# Side-chain replacements in a minibinder against a DUF2513 protein

The target is a DUF2513 domain-containing protein.

Target sequence: MKFNPEIARDILLDIEELHQHPESFVFSTSEKFNRAKKYDIDSISYHCDKLAEAGYIKWEPQYASDVLYIGFIGGITYDGHQFLETVRSEKIWRETKARTKKLGVVTINILSQIASNIISEMINGPK

Starting binder sequence: NRIREEMRALRIAIAAIAKIIGKIKAGGMSEKAKKLIDFYEDLAARLFNRLKELEKEEKELEQ

A model of the two together, with the target as the first chain:
């Protein structure tokens, strides 16, 4: 499955609104999400896997035969909140996607680096 | 040992609930299926929260 940065951002925004610390946010269908309910459950679980691998969410899925049965989200991590703040702005997000499209490869690490560079340019000016 | 026994029982129960949810979803997403899934999701959430409390307690005792 190809990584889609829109799905990852939508999931993070939804978790921020739906997760009630310290309780887990629990889902087994897309209907539990707001922005992300428009995606199929396989897309949601794949992007949760990638966000967790990046250290952005606490994620404990229960899979069987490569199908998600139920997922538990323990919240957004410190690093996840930092990433979300860099990509929350529509201006930064639009520019991040434009630069990422030119590269032809999209990973969470590349998104994070590009978003951070854009913010640095806003503060210090282009290098 | 008693914490570890409860944790093991919770993991077994959560896995069993996950299988029940999987079977319900495979049968189609009727309104009855959605209500059953909501019930089992809520039950699994309570067991998972308890499991996380016990994991924290076990870690603190080992320190």
């Amino acid at each position: 499955m190809k990584f889609n940065p829109e799905i990852a951002r939508d999931i993070l925004l939804d978790i921020e609104e739906l997760h009630q610390h310290p309780e887990s946010f629990v889902f087994s269908t897309s209907e539990k999400f707001n922005r992300a309910k428009k995606y199929d459950i396989d897309s949601i679980s794949y992007h949760c896997d990638k966000l967790a691998e990046a250290g952005y969410i606490k994620w404990e899925p229960q899979y069987a035969s490569d199908v998600l049965y139920i997922g538990f989200i323990g919240g957004i991590t410190y690093d996840g909140h930092q990433f979300l703040e860099t990509v929350r702005s529509e201006k930064i997000w639009r520019e991040t996607k434009a630069r990422t499209k030119k590269l032809g490869v999209v990973t969470i690490n590349i998104l994070s680096q590009i978003a951070s560079n854009i913010i640095s340019e806003m503060i210090n000016g282009p290098k | 040992n008693r914490i570890r026994e409860e944790m093991r029982a919770l993991r077994i129960a959560i896995a069993a609930i996950a299988k029940i949810i999987g079977k319900i979803k495979a049968g189609g997403m009727s309104e009855k299926a959605k209500k059953l899934i909501d019930f089992y999701e809520d039950l699994a959430a309570r067991l998972f929260n308890r499991l996380k409390e016990l994991e924290k307690e076990e870690k603190e005792l080992e320190q």

All structures and statements about binding here are predictions, based on scoring a modelled interface rather than on measurement.

## Round 1: A18M and K52A

In the binder's first helix, A18 rests against target Q62 and Y69. In its second, K52 forms a salt bridge with target E60. Making the replacements A18M and K52A gives a far poorer predicted binder, with no reliable placement on the target. Methionine may crowd a tight space, and alanine cannot pair with a charge, but their effects cannot be separated. The starting design remains the current lead.

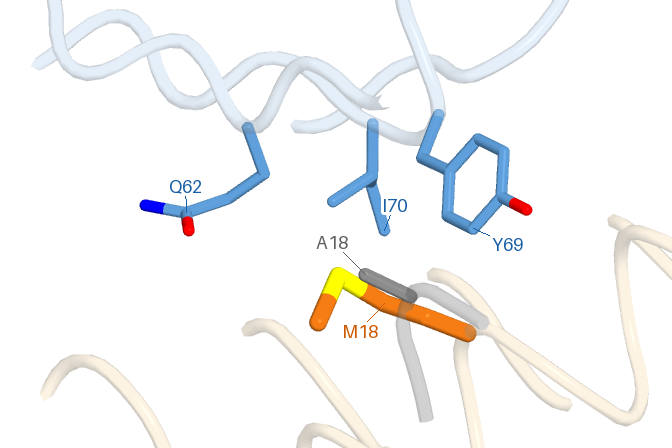
A18M beside target Q62, Y69 and I70, with the old side chain gray, the new one orange and target residues blue. These views use one predicted model apiece and draw its polar contacts as dashes; only those that persist from model to model count as bonds in the text.

## Round 2: E41S

Binder E41, in helix 2, lies against target F27 and S28, hydrogen-bonds to the backbone and side chain of S28, and forms a salt bridge with K32. E41S ranks far lower and is dropped. No dependable complex emerges, probably because serine has neither the reach nor the charge to sustain this network.

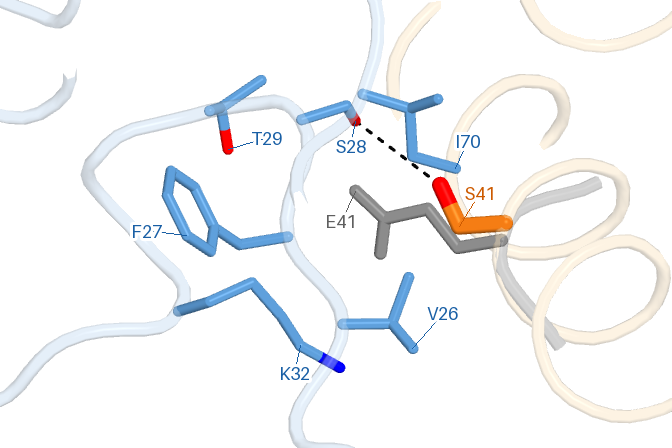
E41S with target F27, S28 and K32.

## Round 3: F48H

The ring of binder F48, in helix 2, touches target S24, E60 and F72. F48H is superior by the score and becomes the current lead. Histidine keeps the F72 contact and adds hydrogen bonds to S24 and E60. A ring with polar nitrogens seems to suit this partly polar patch better than a pure hydrocarbon ring.

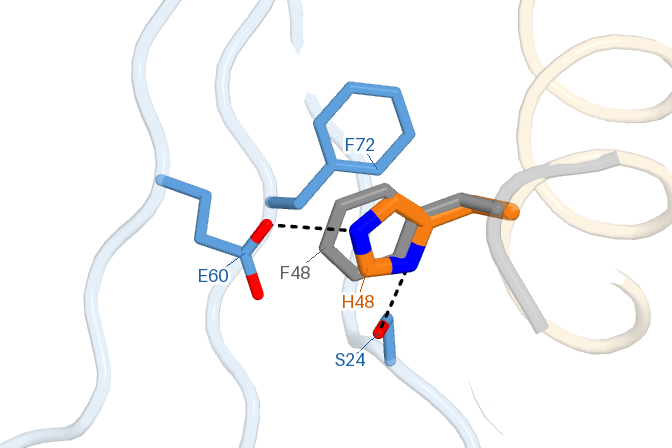
F48H with target S24, E60 and F72.

## Round 4: I14Y and K52D

I14Y replaces a helix 1 residue that leans on target F72, while K52D reverses the charge facing target E60. The pair ranks far lower, and its binding position is uncertain. Tyrosine could be too bulky and aspartate could repel E60, though neither is tested alone. The current lead stands.

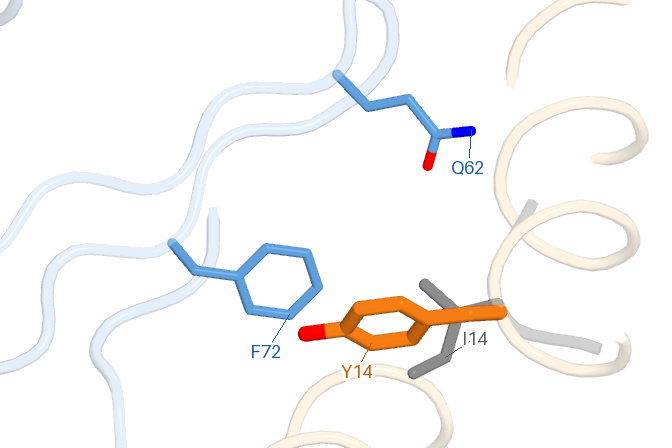
I14Y with target Q62 and F72.

## Round 5: K19A and H48I

Binder K19, in helix 1, only grazes target Y69, whereas H48 hydrogen-bonds to target S24 and E60 and touches F72. With K19A and H48I, the design is far inferior by the score and is set aside.

A19 still grazes Y69 and I48 still meets F72, while binder I37 gains contact with target T29. The hydrogen bonds from position 48 disappear, however. Their loss is a plausible cause, although K19A may contribute.

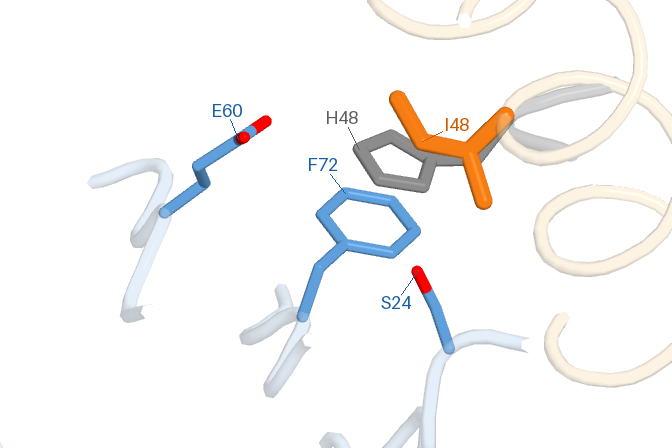
H48I with target S24, E60 and F72.

## Round 6: A15W

Binder A15, in helix 1, makes only faint contact with target Q62. A15W yields a better predicted binder and is carried forward alongside H48. The tryptophan settles against both Q62 and Y69. Its broad ring probably covers target surface that alanine's methyl group leaves exposed.

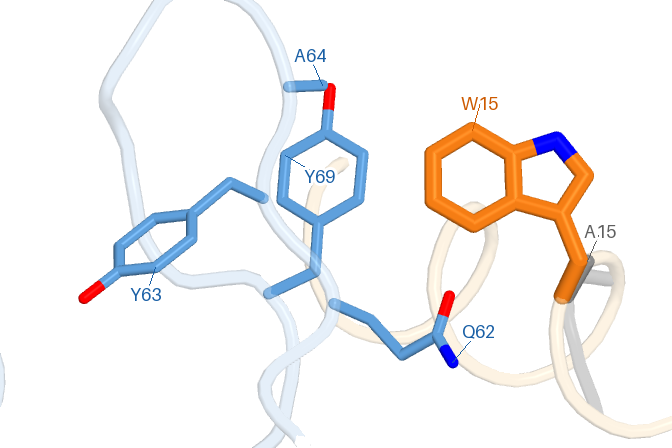
A15W with target Q62, Y63, A64 and Y69.

## Round 7: I37V

In helix 2, binder I37 just brushes target S28. After I37V the design ranks about level, so the current lead keeps isoleucine. Valine brushes S28 in the same way, suggesting that the extra carbon contributes little at this edge of the interface.

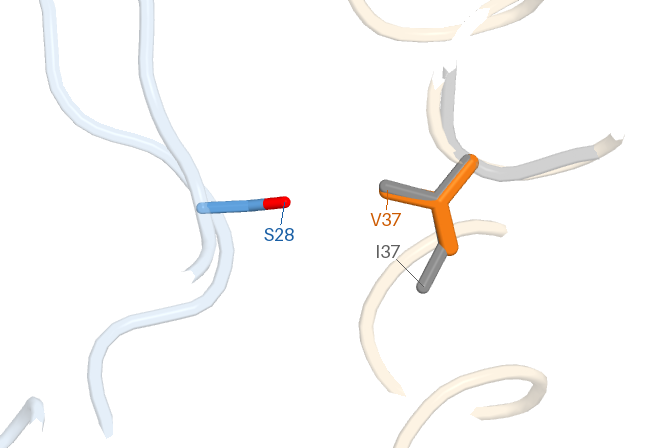
I37V with target S28.

## Round 8: I21M and H48N

I21M alters a helix 1 residue nestled against target I70, and H48N replaces the ring that meets target S24, E60 and F72. The result is a much poorer predicted binder, with no trustworthy docked structure, and is discarded. Asparagine can hydrogen-bond but lacks a ring, while methionine is more flexible than isoleucine and differently shaped. Either difference could matter.

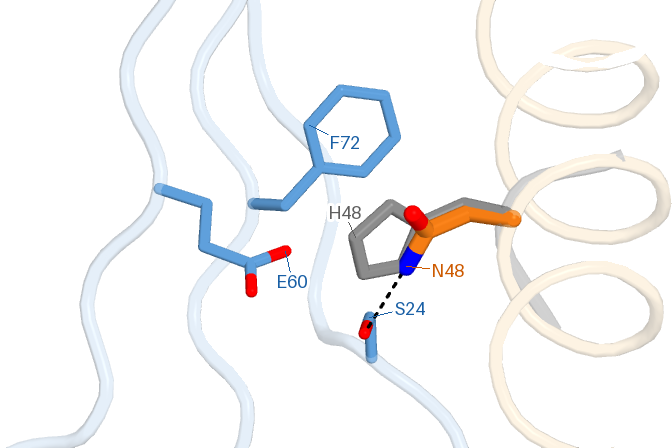
H48N with target S24, E60 and F72.

## Round 9: E41I

E41I puts a hydrophobic side chain in place of the binder glutamate that engages target F27, S28 and K32. It ranks lower, and E41 stays.

Isoleucine fits against target V26, F27 and S28, but the hydrogen bonds and salt bridge from this position vanish. Binder K25 gains a hydrogen bond to S28 and loses one to the target Y69 backbone, and binder K19 loses its contact with Y69. Nonpolar contact apparently cannot make up for glutamate's polar interactions.

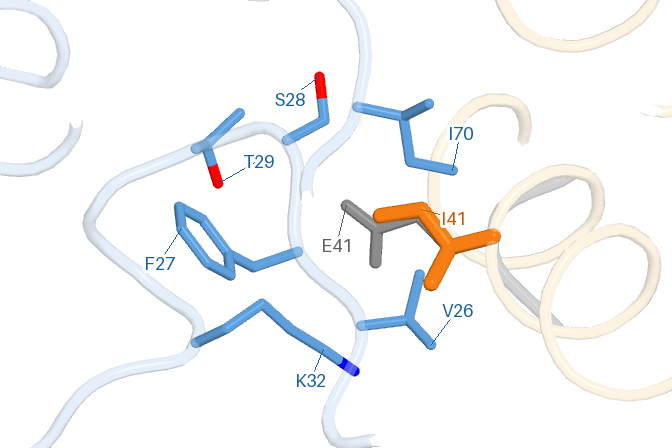
E41I with target V26, F27, S28 and K32.

## Round 10: R4E

Binder R4, near the start of helix 1, has no consistent contact with the target. The charge reversal R4E is comparable by the score and is not adopted. Glutamate makes no lasting contact either, which likely explains why the charge here matters so little.

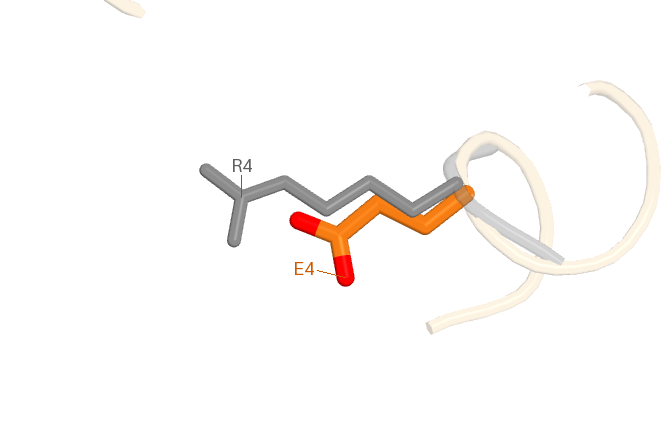
R4E, with no target residue close enough to be drawn.

## Round 11: A45P

Binder A45 sits within helix 2, against target V26. A45P is far inferior by the score, leaving the current lead unchanged.

Proline still touches V26, and new contacts join binder I21 to target S28 and binder E41 to target K32. Yet binder K25 and N49 lose their hydrogen bonds to the backbones of target Y69 and S24, respectively, and binder K19 loses its Y69 contact. Lacking a backbone NH, proline probably distorts the helix and shifts the wider interface.

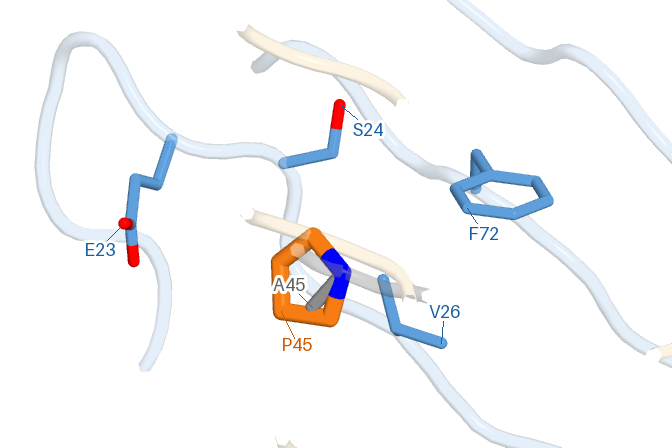
A45P with target E23, S24, V26 and F72.

## Round 12: K25R and A44S

Binder K25, in helix 1, touches target S28 and hydrogen-bonds to the backbones of S28, L68 and Y69. Binder A44, in helix 2, lies against target F72. Together, K25R and A44S rank far lower, and neither is kept.

Arginine preserves the backbone hydrogen bonds, losing only the packing with S28, and serine still meets F72. The contacts do not explain so large a drop, and it cannot be assigned to either replacement.

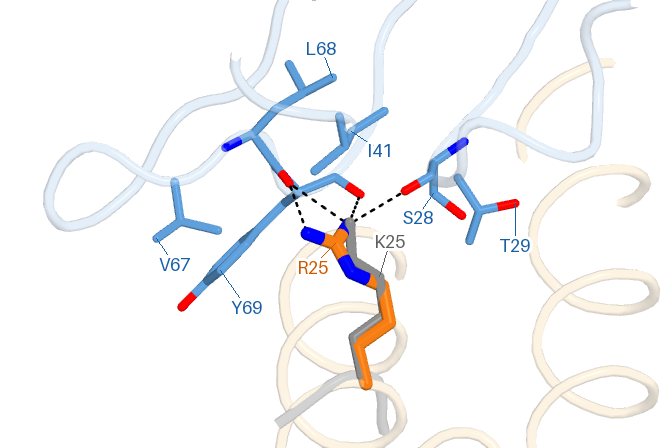
K25R with target S28, T29, L68 and Y69.

## Round 13: W15P

W15P exchanges the binder tryptophan covering target Q62 and Y69 for proline. This is a poorer predicted binder, so W15 remains. Proline merely skims Q62, though binder A18 picks up contact with target I70. As with alanine, a small side chain seems to leave useful surface uncovered, and proline may also strain helix 1.

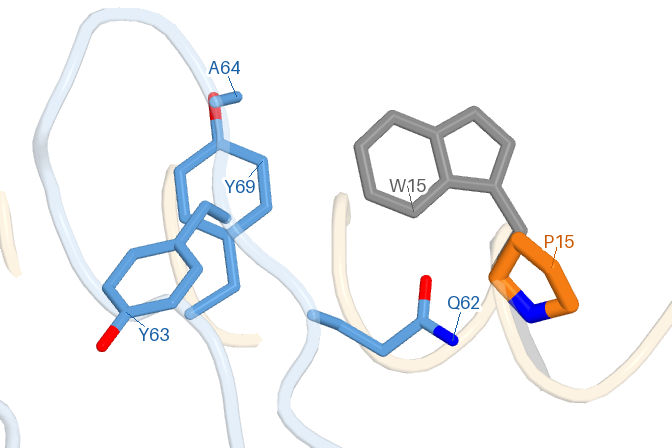
W15P with target Q62, Y63, A64 and Y69.

## Round 14: N49L

Binder N49, in helix 2, touches target E23 and hydrogen-bonds to the S24 backbone. N49L ranks about the same, and the current lead retains asparagine.

Leucine gives up those interactions and leans on target P22 instead. Binder E41 trades packing with target S28 for V26, and binder K25 loses its hydrogen bond to the target Y69 backbone. The new nonpolar contacts may roughly offset the losses.

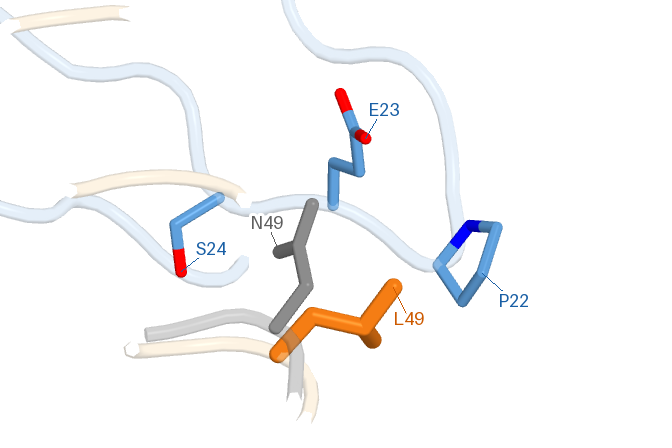
N49L with target P22, E23 and S24.

## Round 15: K52Q

K52Q replaces the binder lysine paired with target E60 by a neutral amide. The design is inferior by the score and goes no further. Glutamine hydrogen-bonds to target S24, but the salt bridge is gone. Because this replacement stands alone, it suggests that the positive charge is useful, consistent with the paired replacements in rounds 1 and 4.

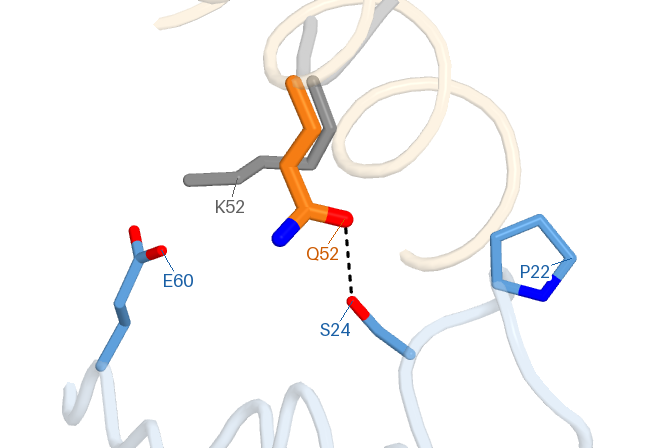
K52Q with target P22, S24 and E60.

## Round 16: A18R

A18R introduces a long, charged side chain where binder A18 meets target Q62 and Y69. It ranks far lower and is rejected. The binder cannot be placed with any certainty, as happened with the methionine-containing design in round 1. The likely reading is that helix 1 approaches the target too closely here to admit a long side chain.

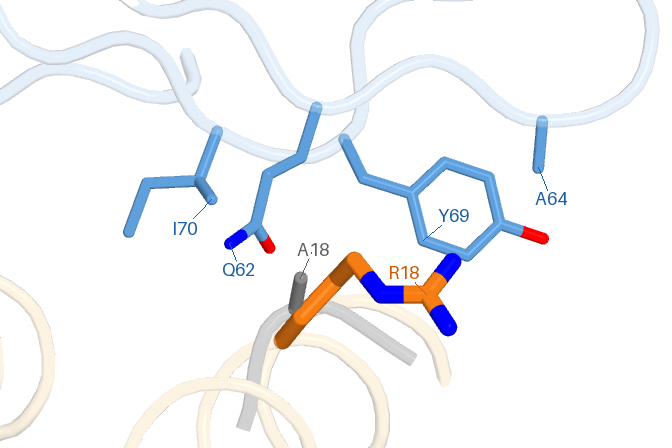
A18R with target Q62, A64, Y69 and I70.

## Round 17: E41R

E41R reverses the charge of the binder residue that hydrogen-bonds to target S28 and pairs with K32. Predicted binding is far poorer, and the current lead holds.

Arginine makes only glancing contact with target V26 and S28. Target Y69 also loses its contact with binder W15 and its backbone hydrogen bond from binder K25. Repulsion from K32 may add to the damage, but serine, isoleucine and arginine all lack glutamate's carboxylate, which appears to be what this site needs.

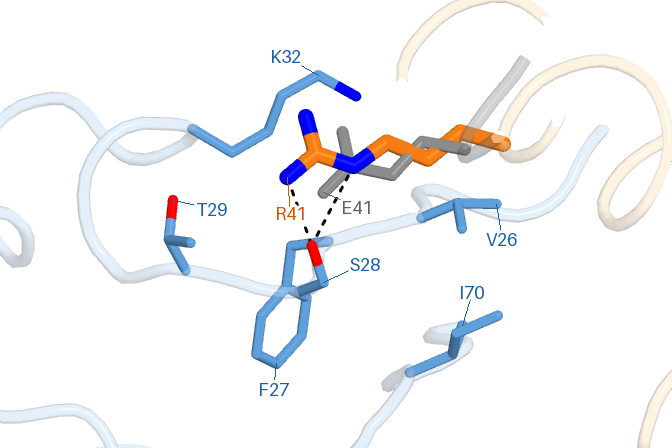
E41R with target V26, F27, S28 and K32.

## Round 18: K25Q

Binder K25 reaches the backbones of target S28, L68 and Y69. The replacement K25Q is far inferior by the score and is not retained.

Glutamine hydrogen-bonds only to S28, through both its backbone and side chain. Binder A18 gains contact with target I70, while binder K19 and E41 lose their packing with target Y69 and S28, respectively. Lysine's compact charged tip probably bridges the backbone carbonyls in a way that a shorter, neutral amide cannot.

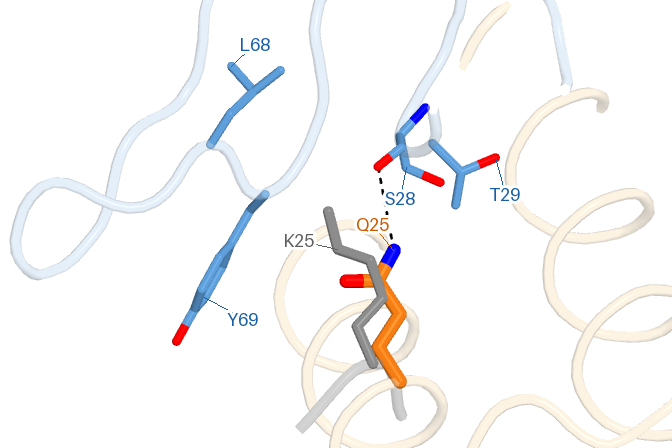
K25Q with target S28, T29, L68 and Y69.

## Round 19: K34R and A45F

In helix 2, binder K34 has no regular target partner, and A45 touches target V26. Combining K34R and A45F ranks higher, and the design becomes the current lead.

Arginine now lies against target E31, while phenylalanine spreads across E23, S24 and V26. Both extend the interface, which plausibly explains the gain, but their separate contributions are unknown.

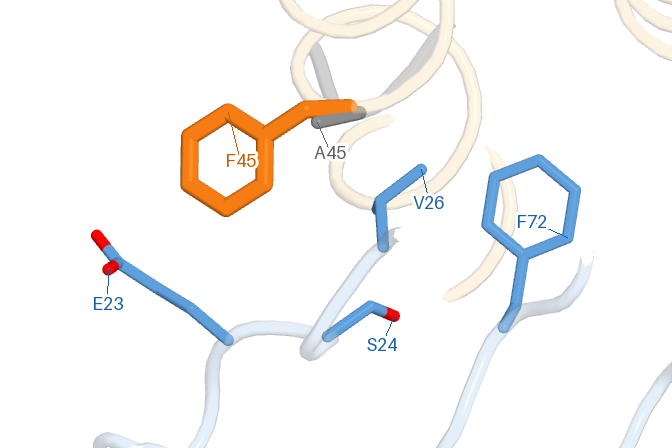
A45F with target E23, S24, V26 and F72.

## The final design

The best design overall carries A15W, K34R, A45F and F48H. It is a far better predicted binder than the start, and its interface is modelled with confidence.

Final binder sequence: NRIREEMRALRIAIWAIAKIIGKIKAGGMSEKARKLIDFYEDLAFRLHNRLKELEKEEKELEQ

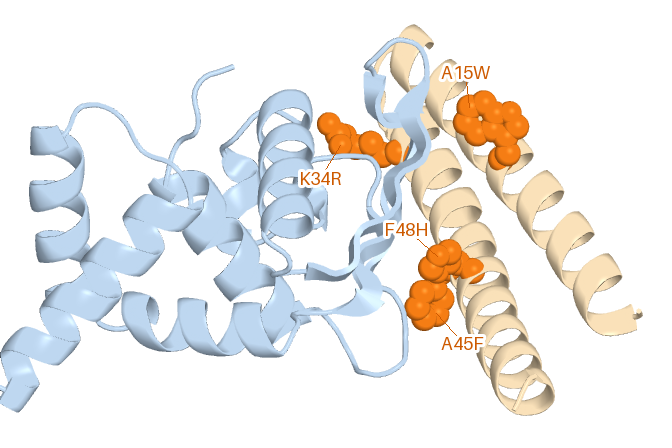
The final complex, with the target pale blue, the binder pale orange and side chains that differ from the start as orange spheres.

## What this target wants from a binder

The predictions favor two helices that lay well-fitted side chains across the target's strands, anchored by specific polar interactions. Binder E41 supplies a carboxylate for target S28 and K32, K25 links the backbones of target S28, L68 and Y69, and K52 provides a positive charge for target E60. At binder position 48, histidine's polar ring suits the junction of target S24, E60 and F72.

Against target Q62 and Y69, the predictions favor a large aromatic residue at binder position 15 but a small one at 18. Binder I14 and A44 supply nonpolar contact with target F72, and I21 with target I70, although none is tested alone. F45 over target E23, S24 and V26 and R34 beside target E31 are favored as a pair. Binder positions 4, 37 and 49 tolerate the replacements tried.

The changes to avoid, on these predictions, are neutralizing or reversing the anchoring charges, removing the polar ring at 48, crowding position 18, and placing proline within the contacting helices.